# Mutating a minibinder against a YecA family protein

The target is a YecA family protein from Cellvibrionales.

Target sequence: MAYSTDIVTFDSLQALFLDLNVDVTPSMFHGFVCGLLIRRGIDESQVFRKLEKWLLLSSEQRDILRECLYGYQDVVNNDLRDINYGFHPLLPSDHKPLNAKLNELANWCKHFLSGLTEIWDSQFETTEDTVEALKDLVEVTNVSLDTEVGGEGDFEYLLEHVRILVQVIYSDLHQSD

Starting binder: EEEEDEEESRDEAVEEAIEILENLLRRPGVSEEARRLIESAIEELEENEGISPNQALLIAIKTVVAYMNLR

All structures and binding effects described here come from computational prediction, and none from an experiment.

## Helix 3 and the rest of the binder

What happens when the binder takes N54L/K62L, both in helix 3?

Prediction: a large loss against the parent, which is the best design so far and here the starting one. N54 hydrogen-bonds to the target's W120 and the backbone of D121 and F124, while K62 rests against target T117. Leucine's side chain cannot make hydrogen bonds, but the mutant has no reliable docked position, and either substitution could be responsible.

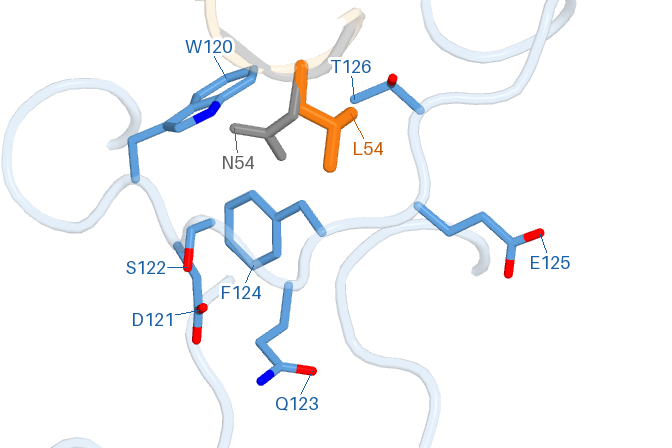
N54L overlaid on the parent's pose near target W120 to T126, with the old side chain gray, the new one orange and the target's residues blue. Dashes in these pictures mark polar contacts in a single prediction; a bond that most other predictions lack is treated as absent in the text.

What does R36E do in helix 2?

Prediction: essentially no change, so the parent stays. Neither arginine nor glutamate keeps steady contact with the target here, which probably explains why reversing the charge matters so little.

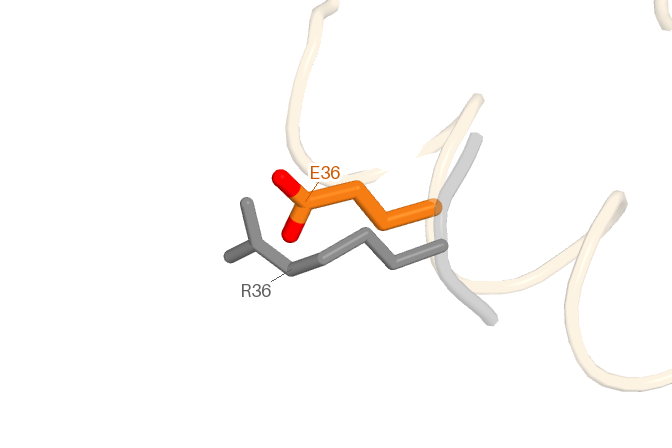
R36E, with no target residue near enough to draw.

How does R27F/N54Q fare?

Prediction: the loss is large. In a binder loop, R27 forms a salt bridge with target E139 and hydrogen bonds to N142 and the V138 backbone. Phenylalanine trades these for packing against N142, L145 and D146. The longer Q54 still bonds to target W120 and F124, but loses D121. Two polar networks change together, so their effects cannot be separated.

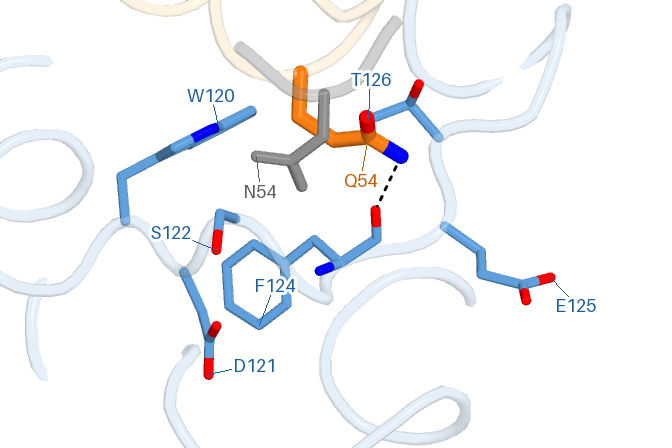
N54Q beside target W120, D121, S122 and F124 to T126.

What about P53Y in helix 3?

Prediction: a large loss. Proline only grazes target T126, whereas tyrosine lies against T126 and V131. Meanwhile, binder R27 loses its bond to the target's V138 backbone. The added packing does not explain the result; perhaps the ring shifts the binder, or proline helps shape the helix.

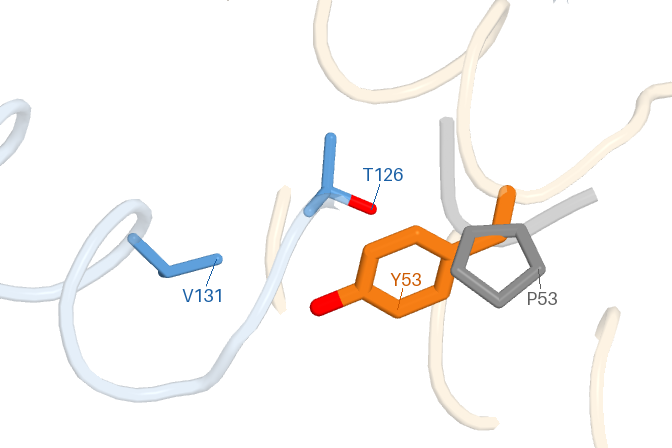
P53Y with target T126 and V131.

Does N69D, further along helix 3, make a difference?

Prediction: about level with the parent, which is kept. A hydrogen bond to target K110 becomes a salt bridge, while binder R27 again lets go of the V138 backbone. Either polar partner seems acceptable to this lysine.

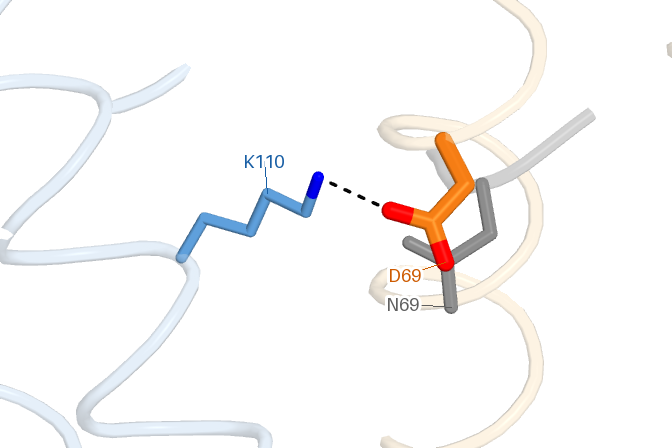
N69D next to target K110.

What follows from P53H/L57Y?

Prediction: a large loss results. Histidine, like proline, only brushes target T126. L57 sits against target W120, T126 and L134, but tyrosine contacts T126 and V131 instead, and binder R27's bond to V138 disappears. The rings may be too bulky, although neither substitution is tested alone.

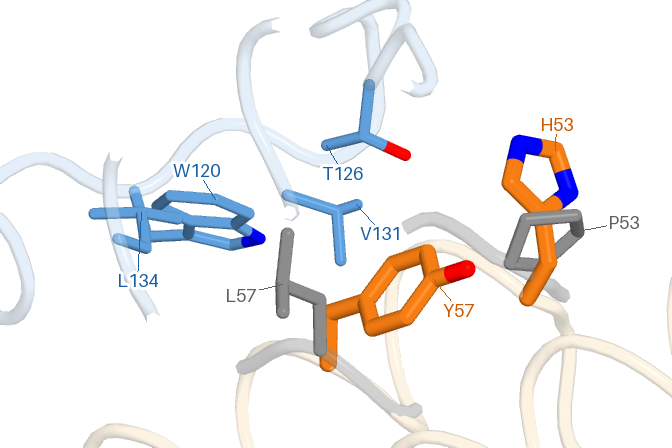
P53H and L57Y among target W120, T126, V131 and L134.

## Around the target's N142 and W120

How does the binder respond to R27K/L58F?

Prediction: with a loss. Lysine keeps the salt bridge to target E139 and the packing on N142, but lacks arginine's hydrogen bonds to N142 and the V138 backbone. F58 touches target T117 and W120, just as leucine does. Positive charge may not be enough at position 27, though the larger F58 could also contribute.

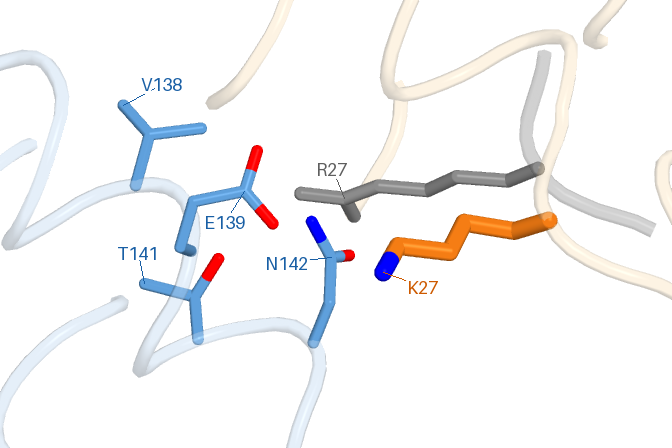
R27K facing target V138, E139, T141 and N142.

What does N54F do by itself?

Prediction: a large loss, with no dependable binding arrangement. Asparagine's small amide bonds to the target's W120 loop, and a phenyl ring has no equivalent donor or acceptor. Changing this position alone is enough to unsettle the modelled complex.

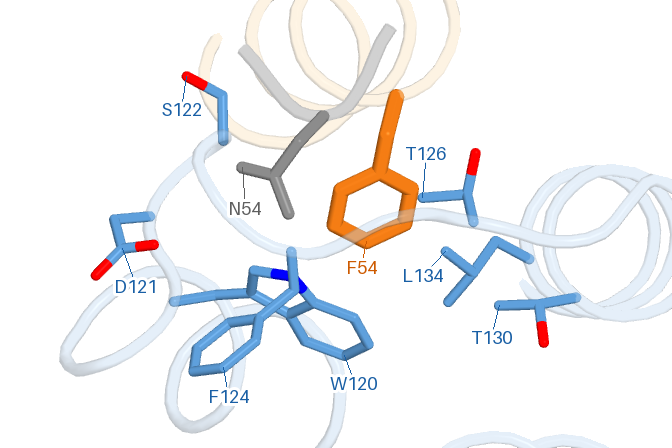
N54F amid target W120, D121, S122, F124, T126, T130 and L134.

And L57T, roughly a helical turn away?

Prediction: a gain, and this mutant becomes the parent. Threonine keeps contact with target W120 and exchanges T126 and L134 for V131. In binder helix 1, E12 now packs against target E128 and E19 against K135, although E16 comes near the like-charged E128. A smaller side chain at 57 may let the binder settle more closely.

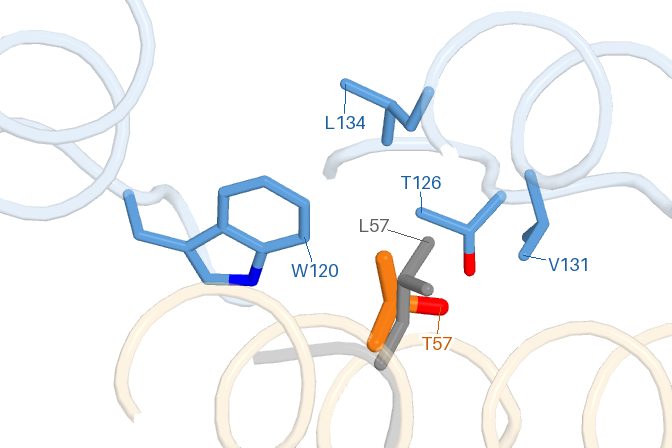
L57T with target W120, T126, V131 and L134.

On this parent, what is the effect of N54M?

Prediction: the mutant suffers a large loss and finds no convincing pose. The parent's N54 hydrogen-bonds to target W120 and the backbone of D121, S122 and F124, while its own backbone bonds to W120 and T126. Methionine is flexible but lacks the amide. Together with the glutamine mutant, this suggests that both polarity and length matter.

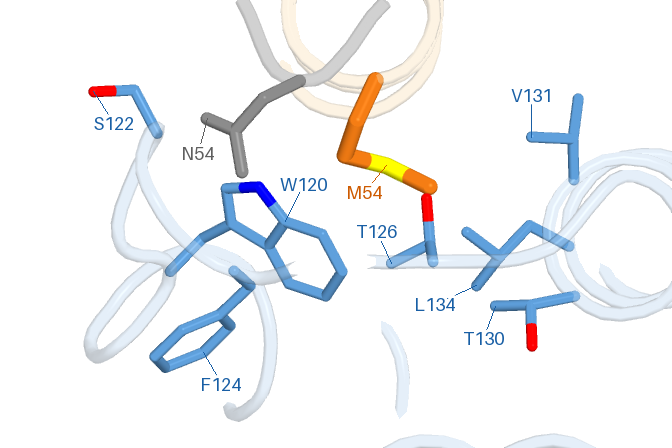
N54M near target W120, S122, F124, T126, T130, V131 and L134.

Where does R27S/L58M lead?

Prediction: to a large loss. In this parent R27 simply packs against target N142, which the short serine hardly reaches. M58 keeps target W120 but drops T117, and binder T57 leaves V131. New contacts from binder I61 to target L134 and binder M68 to target K110 apparently do not compensate. The cost cannot be assigned to one substitution.

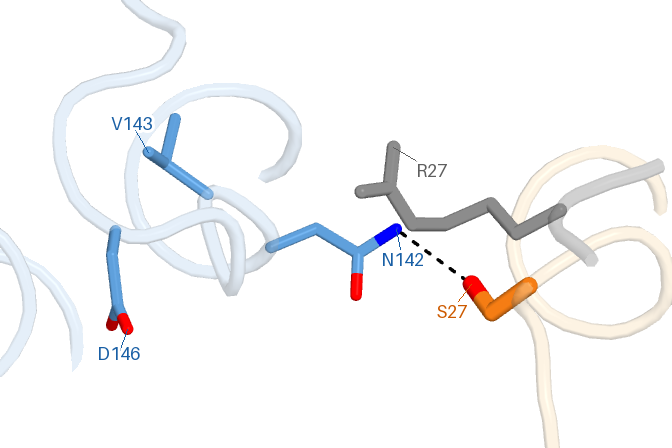
R27S near target N142, V143 and D146.

## Along the target's helices

What comes of I61L/R71Q, in helix 3 and at the binder's tail?

Prediction: a gain, so both substitutions join L57T in the parent. I61 lies against target L113 and T117, whereas leucine turns to W120 and L134. Q71 gives up arginine's contact with target L145. Binder R27 gains a hydrogen bond to target T141, while binder L58, V65 and N69 lose their contacts with T117, L113 and K110, respectively. Leucine's shape may suit the hydrophobic patch better, but the credit belongs to the pair.

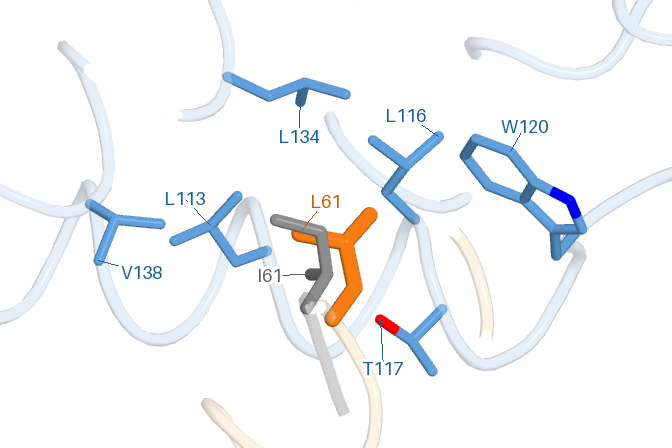
I61L among target L113, L116, T117, W120, L134 and V138.

How does E16M/R27Y compare?

Prediction: it shows a loss. In helix 1, E16 sits near the target's acidic E128 and E132 but forms a salt bridge with K135. Methionine packs against E128, V131 and E132, removing both the repulsion and the bridge. Y27 contacts target N142 and L145 without arginine's bonds to V138 and T141, and binder N54 loses its backbone bond to W120. The lost polar contacts may outweigh any relief of repulsion.

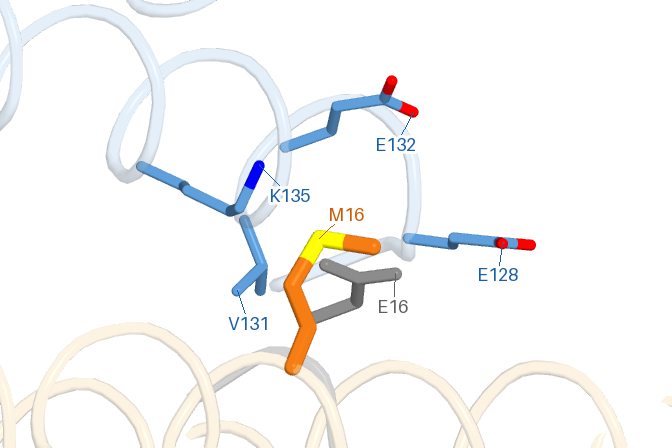
E16M facing target E128, V131, E132 and K135.

What if the substitutions are R27Y/V65I?

Prediction: a large loss. The binder docks differently, leaving Y27 without a steady partner. In helix 3, position 65 moves from target S114 to L113 and T117. Since the whole pose shifts, these contacts say little about isoleucine itself.

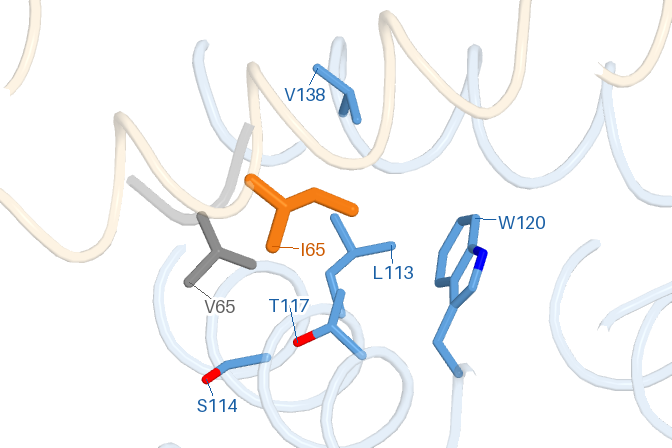
V65I with target L113, S114, T117, W120 and V138.

What does R27M do alone?

Prediction: this substitution brings a large loss. Methionine preserves the packing against target N142 but not the hydrogen bonds to T141 and the V138 backbone. Binder N54 also loses its backbone bond to target W120. Arginine's combination of reach and a multi-donor guanidinium group seems to matter, consistent with every mutant that replaces it.

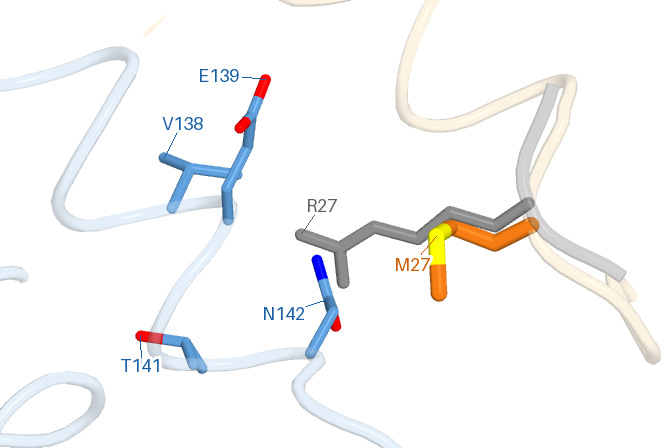
R27M beside target V138, E139, T141 and N142.

## What this target wants

The best design carries L57T/I61L/R71Q. It shows a large predicted gain over the start, and its interface is modelled with confidence.

Final binder: EEEEDEEESRDEAVEEAIEILENLLRRPGVSEEARRLIESAIEELEENEGISPNQATLIALKTVVAYMNLQ

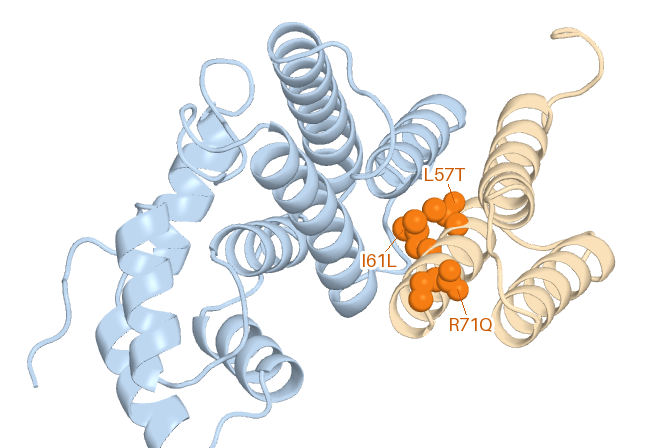
The final complex, with the target pale blue, the binder pale orange and the side chains that differ from the start as orange spheres.

The predictions favor two polar anchors on the binder: asparagine at 54, bonding into the target's W120 loop, and arginine at 27, reaching V138, T141 and N142. Every mutant replacing either shows a predicted loss, and single substitutions support both.

Between the anchors, they favor modest side chains on helix 3: a small threonine at 57 and leucines at 58 and 61 around target W120, with L61 also meeting L134. Binder K62, V64, V65 and M68 extend the packing to target T117, S114, V138, K110 and T141. On helix 1, E16 and E19 pair with target K135 and I20 packs against K135 and V138, though their individual contributions are untested.

Binder positions 36 and 69 appear to tolerate an acidic residue. The predictions argue against hydrophobic replacements for either anchor and against tyrosine at 53. Rings at 57 and 58 also look unpromising, although they appear only in double mutants.